# Designing a minibinder for a Corynebacterium Htaa domain

The target is an Htaa domain-containing protein from Corynebacterium.

Target sequence: MHILEWGVKESFRAYFERLPDHNYALSGGSKMLIDGRFQFPGLSADAQCLQFHGEIRMTGHHGALSLQIADPIIEFHNADTAMLSAVVDEENAQPYRLVIAALSKKSEDAHSIIFDTHLANDGQFLFMGNYFAGDPMDPVTIRK

Starting binder sequence: MALRFFGRTFSSEEEVERFIEEAPPPPPDEFYVYFAVRMPDGTWQLYPPVLSQDIPDEDTLQQLIDQKQRLAEELGGELKVEIVYP

Predicted structure:
């Protein structure tokens, strides 16, 4: 059973945690690790696609900040590159799947795969123009 | 391409101003910078504030304003900037 571990972006979490009413809501088996990264349990896997279950929600500043990331999927283009997508919500709209980041394999051993992670074009809009396509994000780790 | 926001949507500028007024004020010796965009449909989108800790000088503030101005133009909207002191 694969497990996805991802901190999204440390500087974003640091900013978020400075908001006095910040709140993490975790569901669907998602957890927050001691180092602040999120963990999503694996749902299914094949040679080109890893599906995960669970949701994180970050809310703060009386609702001015509200981020949802749910049910991540890692879809490989080849052995070394992949895309990370997740279900996100938009106020006043139905949730939908968004490609958030491009993944490049950095290392792999018997227990884990670690990806250099860079913000995808559409992912930049989750952060209200504060981060741009191609910016480095926290690394994605898959536990085998 | 669909644009997404983590902030709040309001139906009027008055509602944005009321939200900012009722929100927690910055700590002493700090300030908040709010960015809001009036969308083509007349709704307003208000982003979480930028904290003065992340704005060490006026050049940084101007760069942030320029970035948000470009975002507002991409949305087809109009940017409003409000700085709040304790």
């Amino acid at each position: 059973m694969h497990i996805l571990e991802w901190g999204v972006k440390e500087s974003f979490r640091a900013y978020f945690e400075r908001l006095p009413d910040h709140n993490y809501a975790l569901s669907g088996g998602s957890k927050m690790l001691i180092d602040g990264r999120f963990q999503f349990p694996g749902l299914s896997a094949d040679a080109q696609c890893l599906q995960f279950h669970g949701e994180i929600r970050m809310t703060g500043h009386h609702g001015a900040l509200s981020l949802q990331i749910a049910d991540p999927i890692i879809e490989f283009h080849n052995a070394d590159t992949a895309m990370l997508s997740a279900v996100v919500d938009e106020e006043n709209a139905q949730p939908y799947r968004l490609v958030i980041a491009a993944l490049s394999k950095k290392s792999e051993d018997a227990h884990s795969i670690i990806f250099d992670t860079h913000l995808a074009n559409d992912g930049q809009f989750l952060f209200m123009g504060n981060y741009f396509a191609g910016d480095p994000m926290d690394p994605v780790t898959i536990r085998k | 391409m669909a644009l997404r926001f983590f902030g709040r949507t309001f139906s009027s500028e008055e509602e944005v101003e009321r939200f900012i007024e009722e929100a927690p004020p910055p700590p002493p010796d700090e300030f908040y910078v709010y960015f809001a965009v009036r969308m083509p449909d007349g709704t307003w989108q208000l982003y979480p504030p930028v904290l003065s800790q992340d704005i060490p000088d006026e050049d940084t503030l101007q760069q942030l304003i320029d970035q948000k101005q470009r975002l507002a133009e991409e949305l087809g909207g109009e940017l409003k900037v409000e700085i709040v002191y304790p």

All structures and outcomes here are computed rather than measured, with each effect judged by comparing predicted interfaces.

## Trial 1

Binder loop residue F6 rests on target L67, L126 and F127, while F19, in the first helix, meets target H61, H62 and A64. What do F6L and F19Y do together?

They give a poorer predicted binder with no reliable pose. Neither substitution can be singled out, and the starting design remains the incumbent.

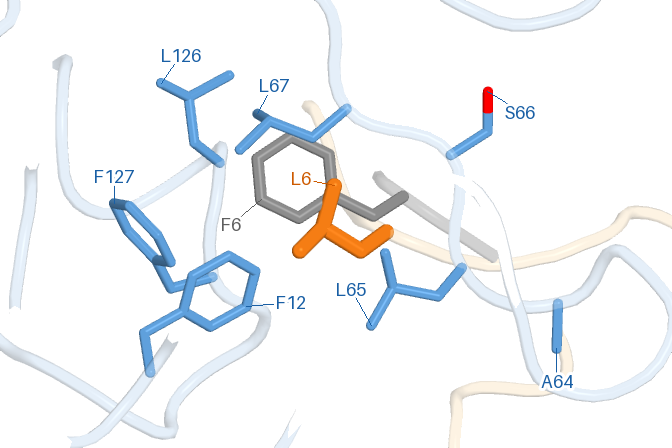
F6L near target L67, L126 and F127, with the old side chain gray, the new one orange and target residues blue. In every panel, a dashed line is a polar contact in that particular model; the text counts only contacts that most of the models share.

## Trial 2

In the binder's opening loop, R4 lies against target E90, and F5 grazes target F125 and M128. How do R4K and F5D fare?

Computed binding goes down sharply, and the pose becomes uncertain. Placing a charge beside hydrophobic residues may be costly, though R4K could also contribute.

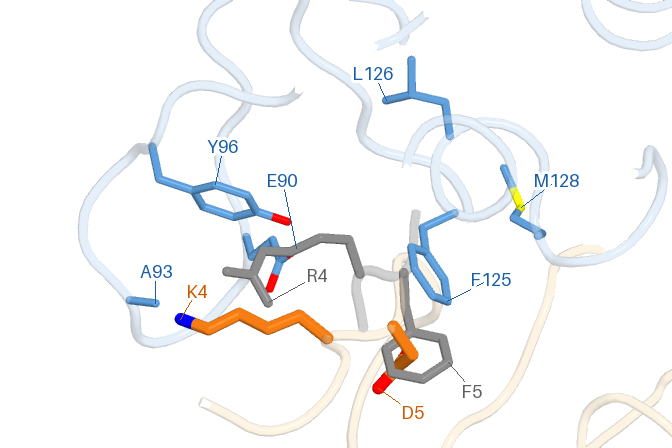
R4K and F5D near target E90, F125 and M128.

## Trial 3

Binder F19 covers target H61, H62 and A64, while loop residue Q53 just reaches target R18. What follows from F19D and Q53M?

Predicted binding is about level, so the incumbent stays. The pose shifts: D19 only brushes the histidines, M53 meets target S11, and binder P25 and P27 engage target R18. These gains may offset the lost aromatic packing.

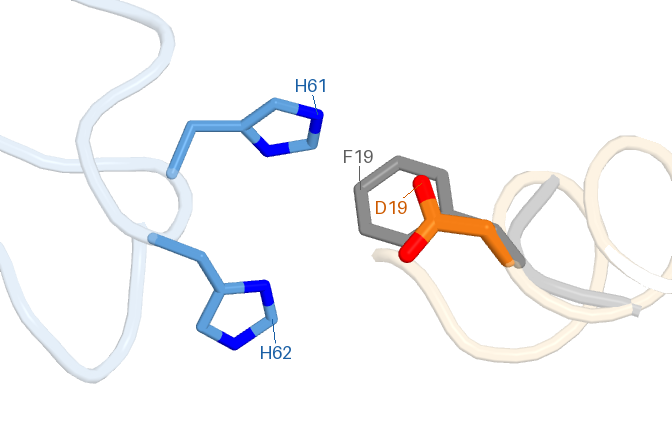
F19D near target H61 and H62, with the old binder laid onto the new pose.

## Trial 4

Suppose R4A trims the binder side chain touching target E90, while F19Y adds a hydroxyl beside target H61, H62 and A64. What happens?

The variant underperforms in silico. It has no dependable pose, so contacts cannot explain the loss.

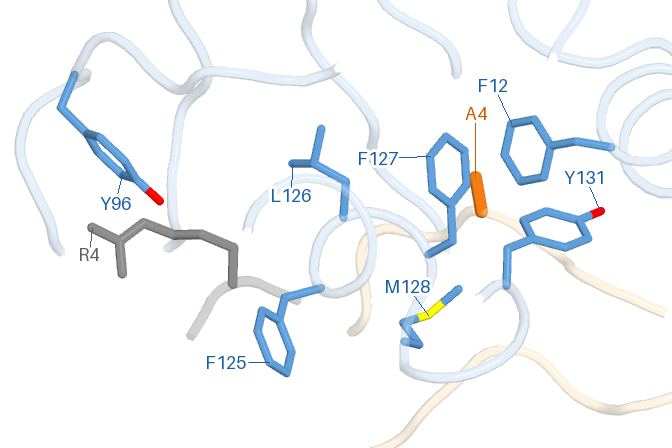
R4A near target Y96, F125 and L126, with the variant laid onto the earlier design's pose.

## Trial 5

Binder loop residue L3 touches target F125, and Q67, in the second helix, touches target F132. What comes of L3K and Q67N?

This is a better predicted binder and becomes the incumbent. Both contacts persist, while K3 adds a salt bridge to target D122 and N67 hydrogen-bonds to the backbone of target G129. Either polar addition could explain the gain.

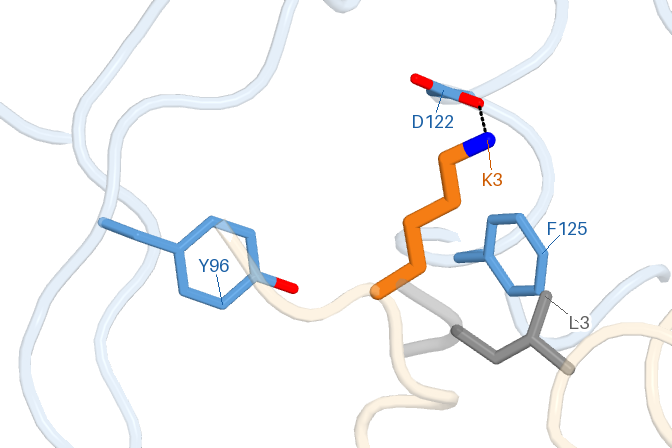
L3K near target Y96, D122 and F125.

## Trial 6

Binder N67 bonds to target G129 and touches F132, while its neighbor K68 hydrogen-bonds to target N130 and the M128 backbone. How does this helix take N67R and K68H?

The pair is predicted to destabilize the complex. R67 bonds to the N130 backbone instead of G129, and H68 keeps the M128 bond but loses N130. Histidine may lack lysine's reach.

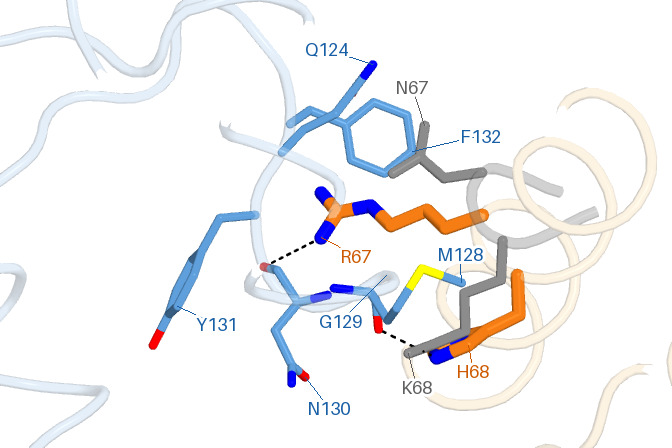
N67R and K68H near target M128, G129, N130 and F132.

## Trial 7

In the incumbent's opening loop, M1 contacts target Y96, and F6 nestles among target V88, Y96, F125 and L126. What is the effect of M1Q and F6W?

Computed binding goes down. Q1 finds no lasting partner, and W6 lies against target S66, L67, L126 and M128. The larger ring may fit poorly in phenylalanine's place, but its effect is not isolated.

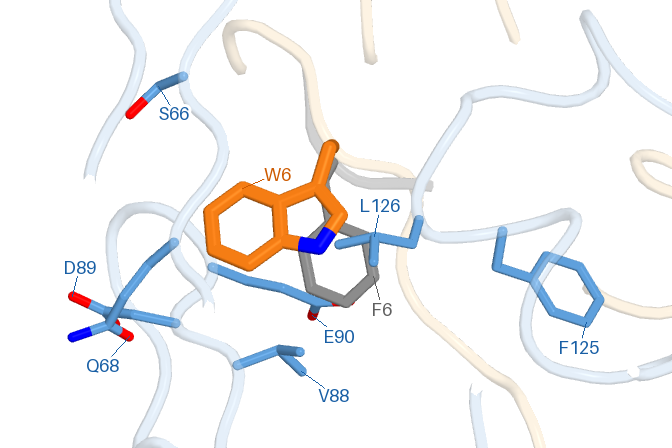
F6W near target S66, V88, F125 and L126.

## Trial 8

Binder K3 pairs with target D122, and L71, in the second helix, leans on target Q124 and F125. Where do K3R and L71I lead?

Predicted binding hardly moves, and neither is kept. R3 makes no stable contact, and I71 retains only F125, suggesting that the D122 salt bridge is dispensable.

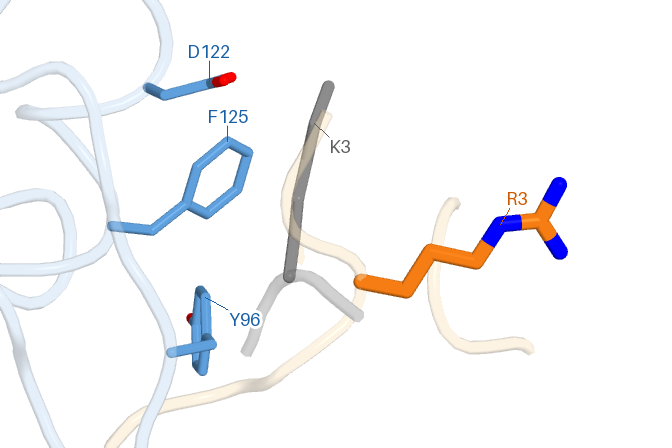
K3R near target Y96, D122 and F125.

## Trial 9

What happens when F19S alone removes the binder ring that lies on target H61, H62 and A64?

The result is a poorer predicted binder. S19 has no consistent contact with the target, probably because serine is too small to span the surface that phenylalanine covers.

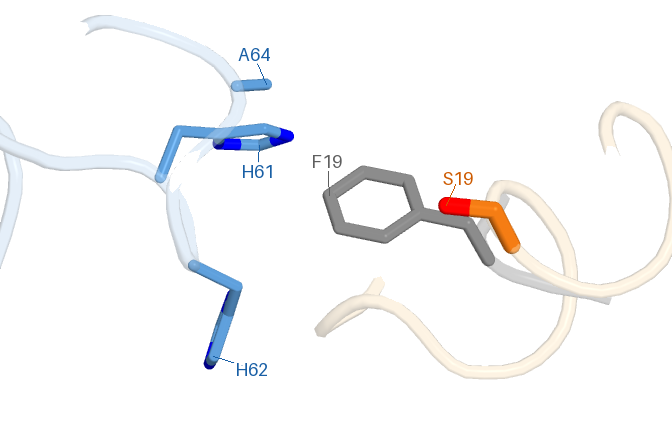
F19S near target H61, H62 and A64.

## Trial 10

Binder loop residue L51 sits against Y15, on a target helix. What does L51F do?

It outperforms the incumbent in silico and is carried forward. F51 reaches target R18 and L19 as well as Y15. A broad, flat ring plausibly suits both the tyrosine and the arginine's planar charged group.

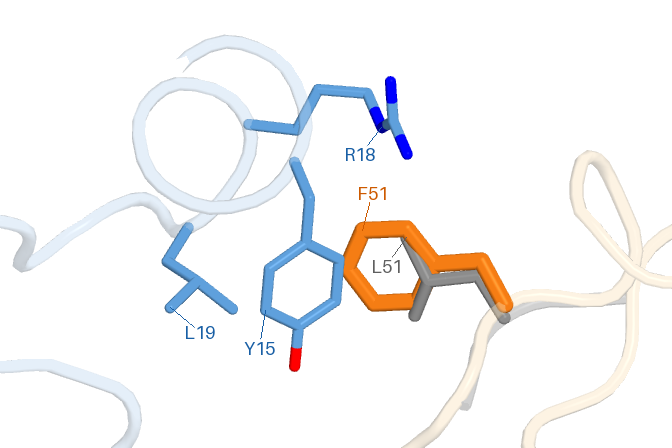
L51F near target Y15, R18 and L19.

## Trial 11

Binder F19 rests on target H61, H62 and A64, and K68 bonds to target M128 and N130. How do F19Y and K68A turn out?

They are predicted to destabilize the complex greatly. Y19 gains hydrogen bonds to the target backbone, but A68 merely skims M128, and binder N67 loses its bond to target G129. Losing this network is a likely cause, although every variant carrying F19Y has also fallen short.

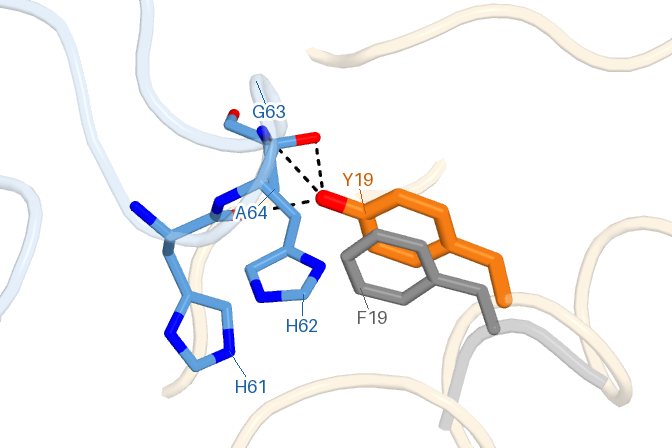
F19Y near target H61, H62, G63 and A64.

## Trial 12

Y47, on the binder's second strand, contacts target M128, and the adjoining loop residue P48 contacts target A64, L65 and M128. What results from Y47L and P48G?

Computed binding goes up, making this the incumbent. L47 still meets M128, while G48 makes little contact. Elsewhere, binder K3 loses its salt bridge, but A2 gains target F125, F5 gains target G129, and F6 forms a backbone-to-backbone hydrogen bond with target F125. The smaller residues may let the opening loop settle closer.

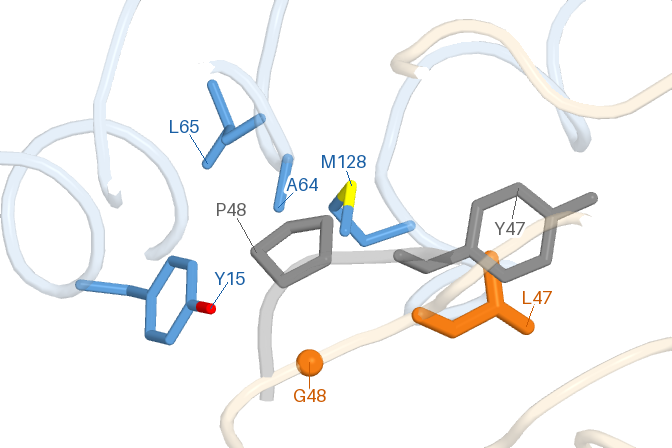
Y47L and P48G near target Y15, A64, L65 and M128.

## Trial 13

Binder F51 now touches target Y15 and R18, and L71 fits among target Q124, F125, G129 and F132. What if F51I and L71F arrive together?

The variant is a far poorer predicted binder. I51 loses Y15, while F71 trades Q124 and F132 for target M128. Binder A2 and F5 also lose target F125, so crowding by the new ring may compound the loss of the old one.

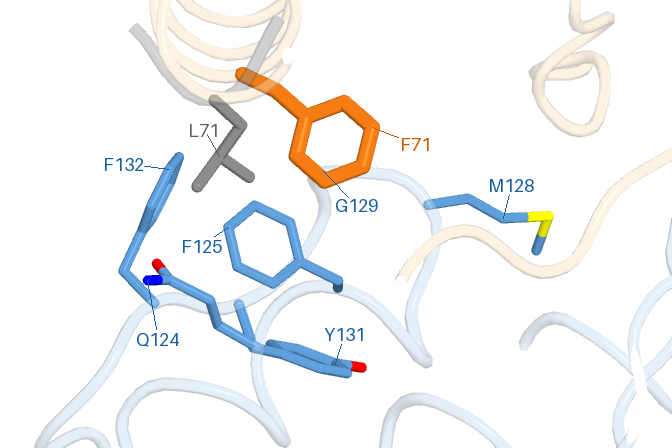
L71F near target Q124, F125, M128, G129 and F132.

## Trial 14

E74, in the binder's second helix, hydrogen-bonds to target Q124 and lies along F125. How does E74M compare?

Computed binding is essentially unchanged, so E74 stays. M74 keeps the F125 contact without the hydrogen bond, which suggests that this bond adds little.

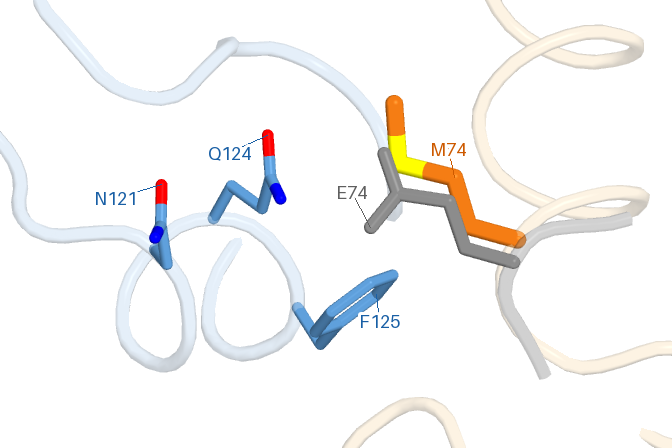
E74M near target N121, Q124 and F125.

## Trial 15

On the binder's second strand, L46 brushes target A64 and M128, and L47 presses on M128. What do L46A and L47F bring?

The pair underperforms badly in silico. A46 only grazes A64 and F47 keeps M128, but binder A2, F5 and F6 each lose some packing. Reshaping the strand may unseat the opening loop.

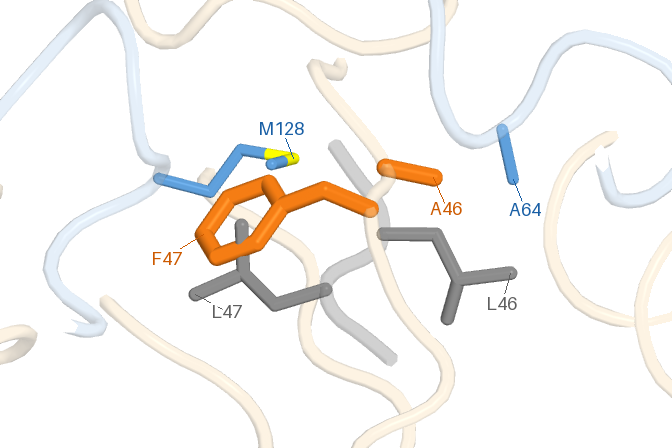
L46A and L47F near target A64 and M128.

## Trial 16

Binder loop residue A23 lightly touches target H61, while F51 covers target Y15 and R18. What happens with A23T and F51K?

Computed binding goes down steeply. T23 meets target H62, but K51 leaves Y15 and scarcely reaches R18. Lost aromatic packing and a positive charge near arginine are plausible causes.

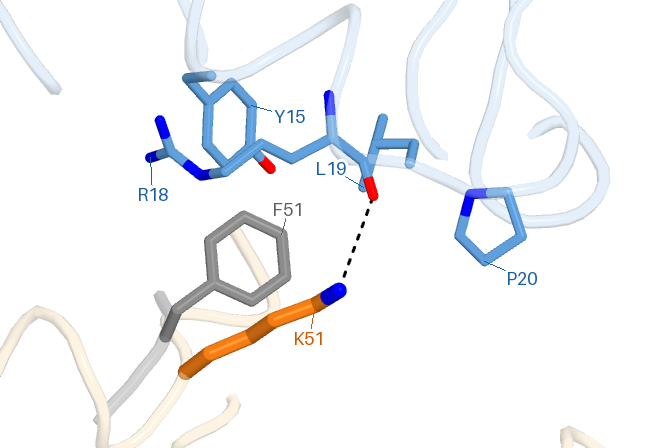
F51K near target Y15, R18 and L19.

## Trial 17

In the incumbent's opening loop, F5 lies across target F125 and G129. What does F5L do?

It makes a much poorer predicted binder. L5 only skims F125, and binder L71 loses target Q124 and F132, although binder R4 gains a salt bridge to target E90. The ring probably both covers the target and supports the neighboring helix contacts.

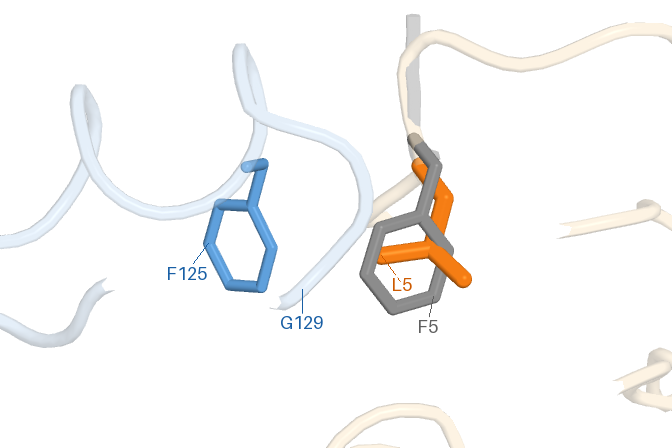
F5L near target F125 and G129.

## What this target wants

The best design comes from trial 12. It carries L3K, Y47L, P48G, L51F and Q67N, and is a far better predicted binder than the start, with a confidently modelled interface.

Final binder sequence: MAKRFFGRTFSSEEEVERFIEEAPPPPPDEFYVYFAVRMPDGTWQLLGPVFSQDIPDEDTLQQLIDNKQRLAEELGGELKVEIVYP

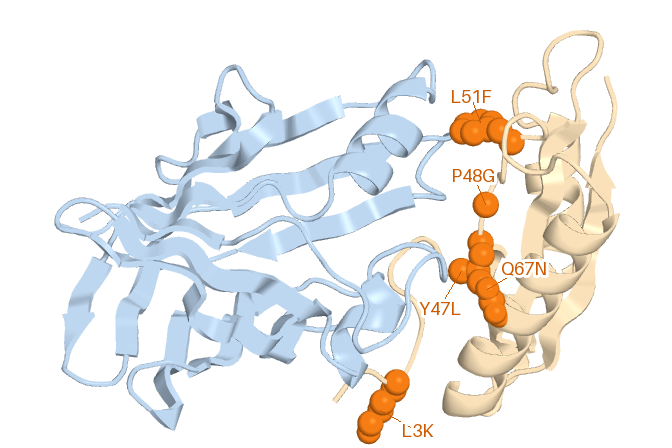
The final complex, with the target pale blue, the binder pale orange and side chains that differ from the start as orange spheres.

The predictions favor phenylalanine at binder position 5 against target F125 and G129, at 19 against target H61, H62 and A64, and at 51 against target Y15 and R18. Single substitutions support each choice.

Paired substitutions give less certain support to binder F6 and L71 around target F125, to K68 and a short polar residue at 67 along the target's M128 to F132 loop, and to leucine and glycine at 47 and 48. Binder positions 3 and 74 appear more tolerant.

The predictions disfavor shrinking the key rings, charging positions 5 or 51, shortening K68 and adding bulk at 6, 19, 47 or 71, though most of these changes come with a partner. Overall, they favor closely fitting hydrophobic side chains, backed by hydrogen bonds to the target's backbone.